# Reading nanobody substitutions against a BPSL0067 family protein

The target is a BPSL0067 family protein from Duganella, possibly a single domain of it.

Target sequence: MEYRYKGSLAALENAAPVGDGGSVALVCHYAGAPATAVWRPGPRVLDALRVWPGTAIATFAAPTAGYTPMQGQCAALFLAAGPPDAEGRPSYIVILEQAPQQRIQPRIVRRYTPQQVKGLRLADCDNAEAYYLIR

Starting nanobody, numbered sequentially along the chain: QVQLVEYGGGSVQAGGYLRLSCVASGSTSSIIENGWYRQAPGKERELVASISISGRINYADSVKGRFTISRDNAKNTVYLQMNSLKPEDTAVYYCAAFTYGGTPRDYWGQGTQVTVSS

Here is the predicted structure of the unmutated complex.
């Protein structure tokens, strides 16, 4: 089962944040996602056959882990995939996100190799490889 | 469509500084992120720094503490202040803009050469 906002995503762009303004509140409010304690990773966004616009996605520290609401982890609504690479995988993704005291807005999230993640000390929220559909 | 032009490249000695600028024109209101990339001879193009419309900034580890990305929205201009330059910073520097208006697209400048001599 996937959680998805089916209303106008364009109407959410530049809207005021909901709830506490955190990333989890966005997907719970608009996509109907349940409390984080029951979240489990579905397909990896970059490997899924299709991710519909408005699908609730989140980072998971490992593919078998539950969601941990801590710094560097986040949830968002999927907007689009970037152009495919030579292997047909999206080169990046575009998400719709919120943060406290910021309006809801799109953000590009790039793919990084494990070496790049270590070298750049990236949070999971900054790496498209860390995003999964919420189940 | 977005057009990007880089300025400010050149040659400096190690320990020096340069400031690059990237002027965007065209449909600039759809830009959701700007970035600076570089490509040295025989190497892959790599991210140097990026800045999103929300102000989220990322740097390559090799430039953290030495380079600063910034944006002036009124001038549609993105800057890269490059301090404490090293010979390994020698590359062609490209600015990039990533847009979203229902379909994501990326735009690239022609590049500007930065050469750091020891």
């Amino acid at each position: 089962m996937e959680y998805r906002y089916k209303g106008s995503l364009a109407a959410l762009e530049n809207a005021a944040p909901v709830g506490d303004g955190g990333s989890v509140a966005l997907v719970c409010h608009y996509a109907g996602a349940p409390a984080t304690a029951v979240w489990r990773p579905g397909p990896r966004v970059l490997d899924a056959l299709r991710v519909w616009p408005g699908t609730a996605i989140a980072t998971f520290a490992a593919p078998t882990a539950g969601y941990t609401p801590m710094q560097g982890q986040c949830a968002a609504l999927f907007l689009a995939a970037g152009p495919p690479d030579a292997e047909g995988r999206p080169s990046y993704i575009v998400i719709l996100e919120q943060a406290p005291q910021q309006r809801i807005q799109p953000r590009i999230v790039r793919r990084y190799t494990p070496q790049q993640v270590k070298g750049l000390r990236l949070a999971d929220c900054d790496n498209a490889e860390a995003y999964y559909l919420i189940r | 469509q977005v057009q990007l032009v880089e300025y400010g490249g050149g040659s400096v000695q190690a320990g020096g500084y340069l400031r690059l600028s990237c002027v965007a024109s065209g449909s600039t209101s759809s830009i959701i992120e700007n970035g600076w990339y570089r490509q040295a001879p025989g190497k892959e193009r790599e991210l140097v720094a990026s800045i999103s419309i929300s102000g989220r900034i990322n740097y390559a580890d090799s430039v953290k503490g030495r380079f600063t990305i910034s944006r002036d929205n009124a001038k549609n201009t993105v800057y890269l202040q490059m301090n404490s330059l090293k010979p390994e910073d020698t590359a062609v520097y490209y600015c990039a803009a990533f847009t979203y208006g229902g379909t994501p697209r990326d735009y690239w400048g022609q590049g500007t050469q930065v050469t750091v001599s020891s």

Every structure and effect described here comes from computer prediction, and none has been measured.

## F98L

The first candidate carries F98L, and the predicted effect is strongly negative. In the starting design, the binder's F98 sits in CDR3 and rests against I108 and R110, on a strand of the target. With leucine there, the nanobody cannot be placed with confidence. Leucine is still hydrophobic, but it is smaller and lacks a flat face, so the ring's shape probably matters for covering the isoleucine and arginine.

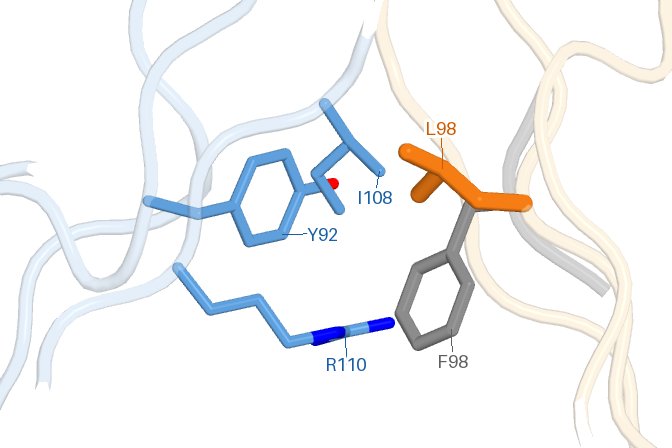
F98L near target residues Y92, I108 and R110, with the old side chain in gray, the new one in orange and the target's residues in blue. In every panel, a dashed line is a polar contact in that particular model; the text counts only contacts that most of the models share.

## I32M

For I32M, in CDR1, the predicted effect is negative. The original isoleucine nestles against the target's P106 and I108, while the methionine version has no reliable docked position. Both side chains are nonpolar, but a compact, branched one may suit this patch better than a long, flexible one.

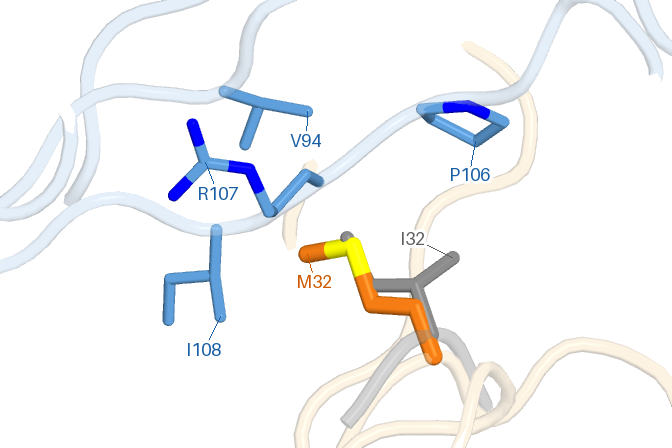
I32M with target residues V94, P106, R107 and I108.

## F98W+P104Y

Changing two CDR3 residues with F98W+P104Y has a large negative predicted effect. Beforehand, F98 meets the target's I108 and R110, and the binder's P104 lies against A80, Y92 and V94. Afterward, the arrangement of the complex is uncertain. Both replacements add bulk, and losing proline also frees the loop's backbone. Either could disturb a close fit, and this candidate cannot separate them.

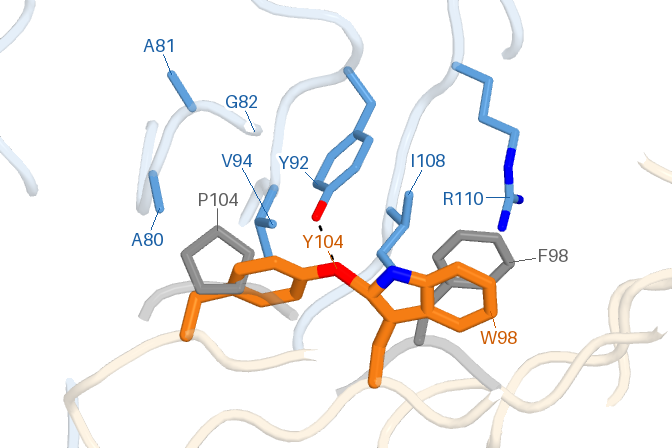
F98W+P104Y among target residues A80, Y92, V94, I108 and R110.

## E33W+R56S

The predicted effect of E33W+R56S is also strongly negative. The binder's E33, in CDR1, touches the target's I108 and forms a salt bridge with R110. Its R56, in CDR2, pairs with the target's D126 and lies along R107, despite their shared positive charge. Neither tryptophan nor serine can form a salt bridge, and no trustworthy complex emerges. Lost charge pairing is a plausible cause, though the share due to each substitution is unknown.

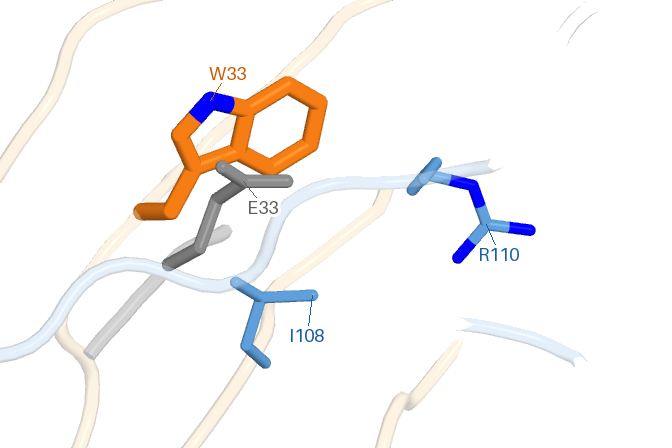
E33W beside target residues I108 and R110.

## Y100I

Y100I has a predicted effect that is large and negative. The CDR3 tyrosine covers L79 and V94, hydrophobic residues on the target's strands. Isoleucine might seem a natural partner for them, yet the prediction no longer settles on a binding position. The likely lesson is that this patch needs the reach and breadth of a ring as well as a nonpolar surface.

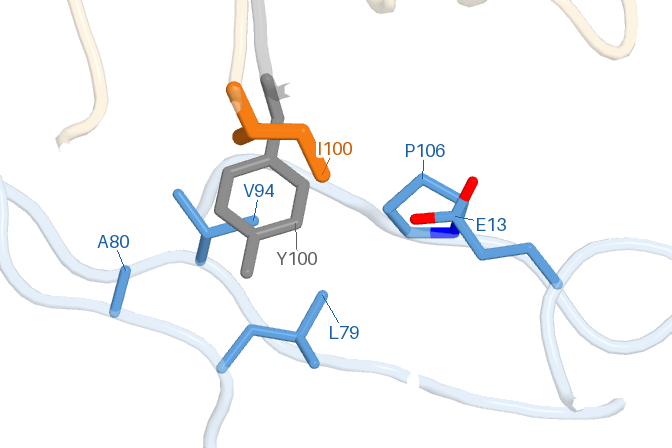
Y100I with target residues E13, L79, A80, V94 and P106.

## P104Y+R105S

With P104Y+R105S, both in CDR3, the predicted effect is sharply negative. The binder's P104 fits against the target's A80, Y92 and V94, whereas its R105 only grazes Y92. The candidate's docking is too uncertain to describe new contacts. Both candidates containing P104Y have now fared badly, which casts suspicion on replacing the proline, but neither tests it alone.

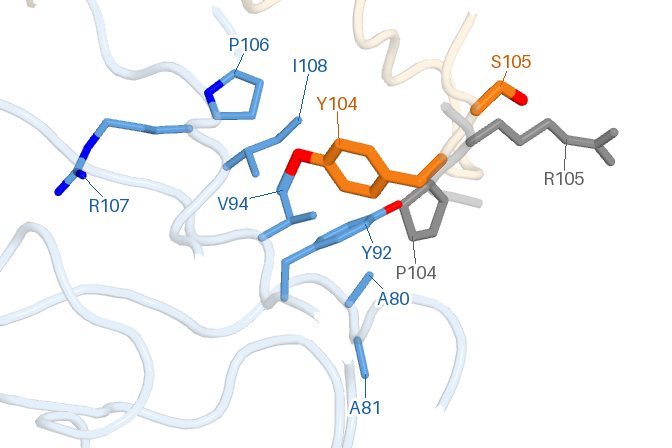
P104Y+R105S near target residues A80, Y92, V94 and P106.

## I53T

I53T, in CDR2, has an essentially neutral predicted effect. Isoleucine leans on the target's Q105 and P106, while the smaller, more polar threonine just brushes Q105. Since giving up that packing costs little, a hydrophobic side chain appears dispensable here. The starting design remains the best design so far.

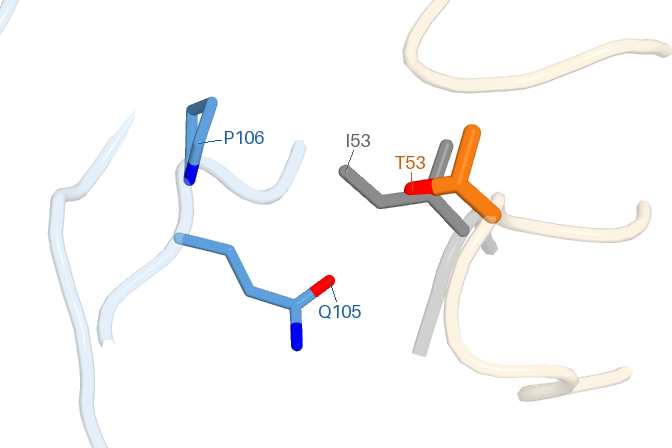
I53T beside target residues Q105 and P106.

## Y59I

The predicted effect of Y59I is neutral too. Tyrosine and isoleucine at this CDR2 position both make only glancing contact with L120, in a target helix. The position seems too peripheral for the ring to matter, and the substitution is not kept.

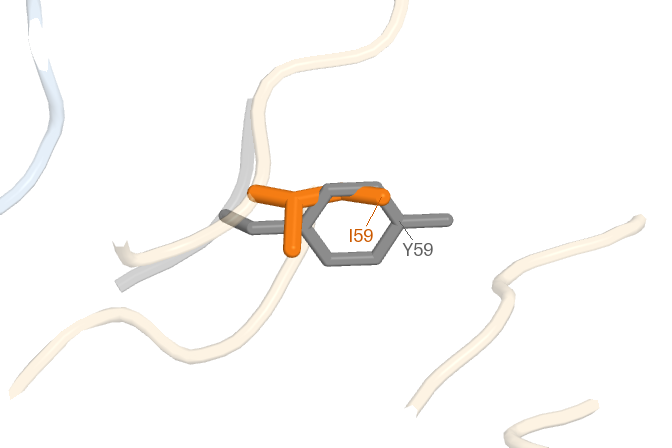
Y59I, with no target residue close enough to be drawn.

## N58Q

For N58Q, the predicted effect is positive. The CDR2 asparagine has no consistent contact with the target, but glutamine forms a hydrogen bond with Y112, in a target loop. It offers the same amide group on a chain one carbon longer, which probably brings the tyrosine within reach. This candidate becomes the best design so far, and later candidates inherit Q58.

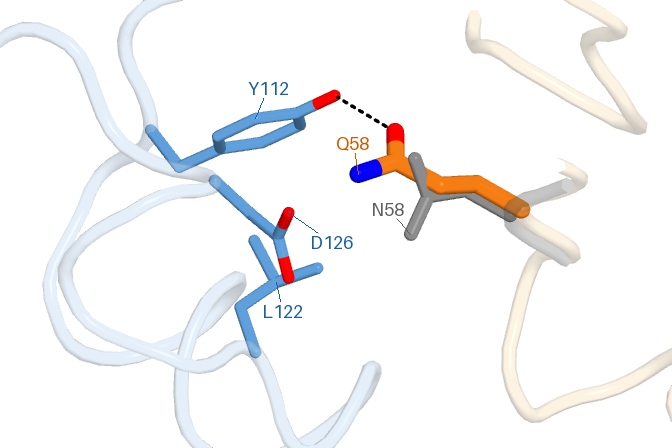
N58Q with target residues Y112, L122 and D126.

## I53A+Y100N

Adding I53A+Y100N has a strongly negative predicted effect. In the best design so far, the binder's I53 contacts the target's Q105, and Y100 spreads across L79, V94 and P106. With both replaced, no dependable pose is found. Y100N is the likelier culprit, since it puts a small polar group on a hydrophobic patch and the earlier single substitutions showed position 100 to be the more sensitive. A contribution from I53A cannot be excluded.

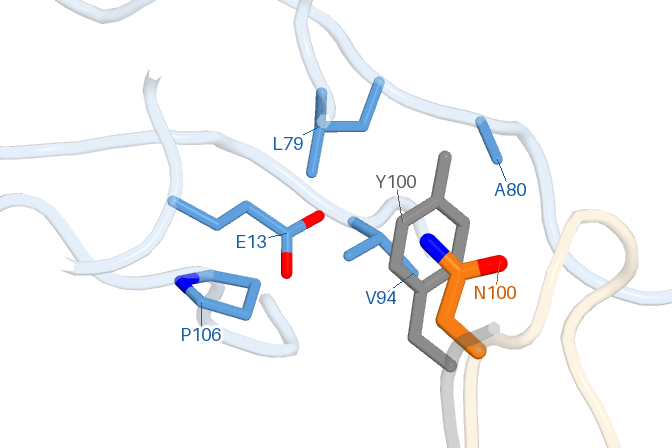
Y100N near target residues E13, L79, A80, V94 and P106.

## R56Y

R56Y produces a large negative predicted effect. The binder's arginine runs alongside the target's R107 and forms a salt bridge with D126, in a helix. Tyrosine removes the like-charge pairing with R107, but it also gives up the salt bridge, and the nanobody's placement becomes unreliable. This suggests that the attraction to D126 outweighs any repulsion, although a rigid ring may also fit poorly.

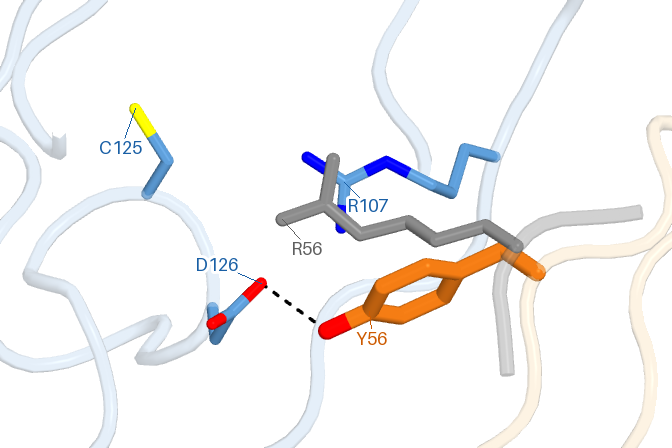
R56Y with target residues R107, C125 and D126.

## I53S+T103I

The predicted effect of I53S+T103I is positive. In CDR2, serine replaces isoleucine's packing on the target's Q105 with a hydrogen bond, a sensible match for a glutamine. In CDR3, neither threonine nor isoleucine at position 103 makes steady contact with the target, though the binder's nearby D106 now rests against the target's P83.

The gain could come from the hydrogen bond, a subtle shift in CDR3, or both, so neither substitution can claim it alone. Both are carried forward in the new best design so far.

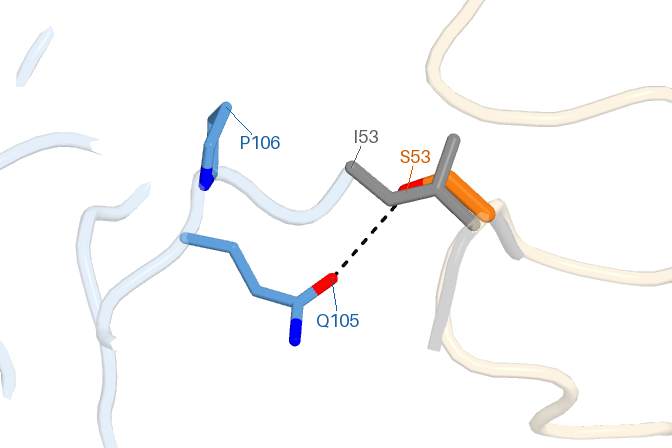
I53S beside target residues Q105 and P106.

## E33D

Shortening a CDR1 side chain with E33D has a large positive predicted effect. Aspartate does what glutamate did, touching the target's I108 and forming a salt bridge with R110, so the contacts alone do not explain the gain. Perhaps the shorter, less flexible side chain holds its charge at a better distance from the arginine. D33 joins the best design so far.

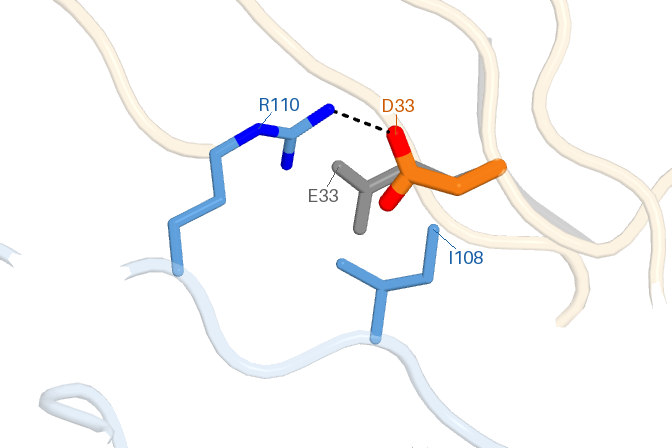
E33D with target residues I108 and R110.

## D33W

At the same position, D33W has a predicted effect that is strongly negative. Aspartate's contact with the target's I108 and salt bridge to R110 give way to a complex with no well-defined pose. Tryptophan is both uncharged and far bulkier. Taken with E33D and the earlier pair containing E33W, this points to a site that prefers a small acidic residue, and D33 stays.

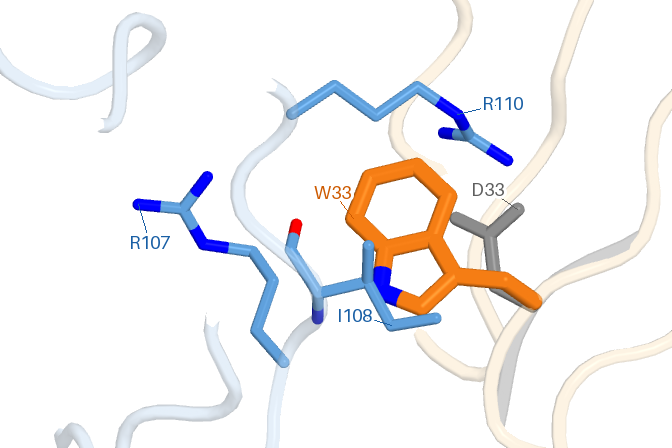
D33W, laid onto the earlier design's pose, with target residues R107, I108 and R110.

## S54T

S54T leaves things about level, with a neutral predicted effect. The CDR2 serine skims the target's Q102 and Q105, while threonine, with its extra methyl group, sits more fully against Q105. That added contact brings no clear benefit, so serine is retained.

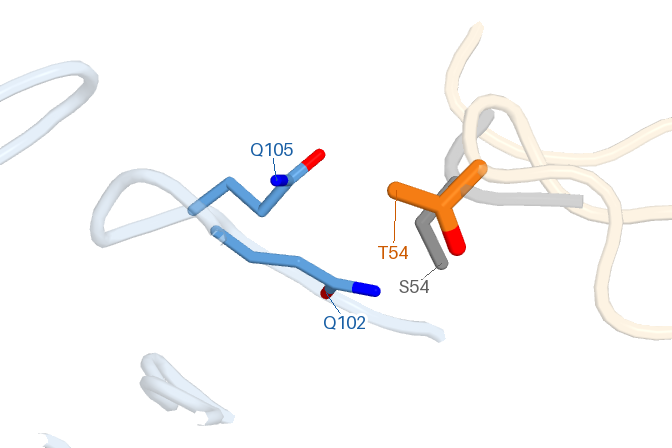
S54T near target residues Q102 and Q105.

## R56Q

For R56Q, the predicted effect is negative. Arginine's packing on the target's R107 and salt bridge with D126 dwindle to faint contacts between glutamine and E97, R107 and D126. Over in CDR3, the binder's D106 also loses its contact with the target's P83, along with its packing and hydrogen bond to Y92. A shorter, neutral side chain apparently cannot stand in for arginine, and the disturbance seems to spread across the interface. R56 is kept.

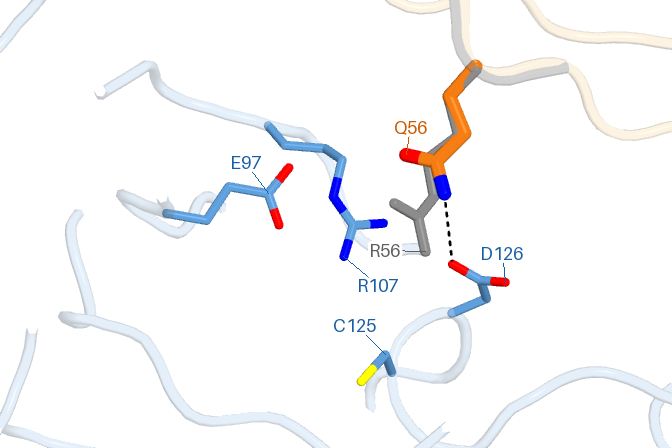
R56Q with target residues E97, R107, C125 and D126.

## The resulting design

The best design overall carries E33D+I53S+N58Q+T103I. It is predicted to be far better than the starting nanobody, and its interface is modelled with confidence.

Final sequence: QVQLVEYGGGSVQAGGYLRLSCVASGSTSSIIDNGWYRQAPGKERELVASISSSGRIQYADSVKGRFTISRDNAKNTVYLQMNSLKPEDTAVYYCAAFTYGGIPRDYWGQGTQVTVSS

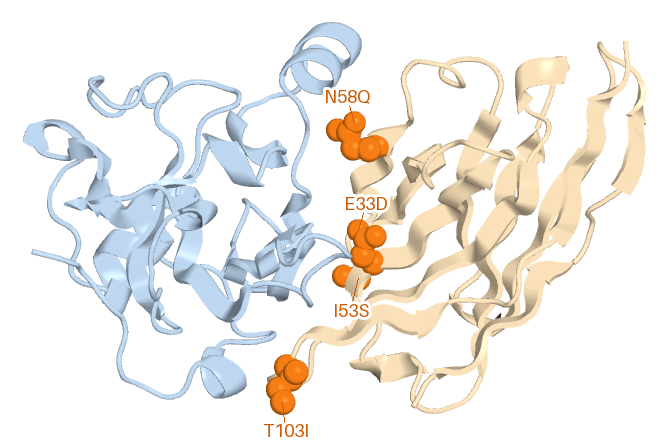
The whole final complex, with the target in pale blue, the binder in pale orange and the side chains that differ from the start as orange spheres.

## What this target wants from a binder

The predictions favor close, shape-matched packing on the target's strands. The binder's I32 covers P106 and I108, F98 now sits against Y92 and I108, and Y100 spans L79, V94 and P106. Its P104 meets the target's A80, G82, Y92 and V94, with the binder's D106 alongside, touching P83 and hydrogen bonding to Y92. That argues for a branched hydrophobic residue at 32, phenylalanine at 98, tyrosine at 100 and probably proline at 104, which was only changed in pairs.

They also favor complementary charges. The target's R110 is best served by a short acid at binder position 33, supported by hydrogen bonds from the binder's Y37 and S50 and packing from L47. The target's D126 calls for arginine at binder position 56, even with R107 nearby.

At the edges, the predictions lean toward polar side chains: serine at 53 for the target's Q105, though its gain came together with T103I, and glutamine at 58, though its hydrogen bond to Y112 is not among the final design's main contacts. Binder positions 54 and 59 tolerate the substitutions tried. The changes to avoid are trading the CDR3 rings for smaller side chains, crowding the packed positions with bulkier ones, and giving up either salt bridge.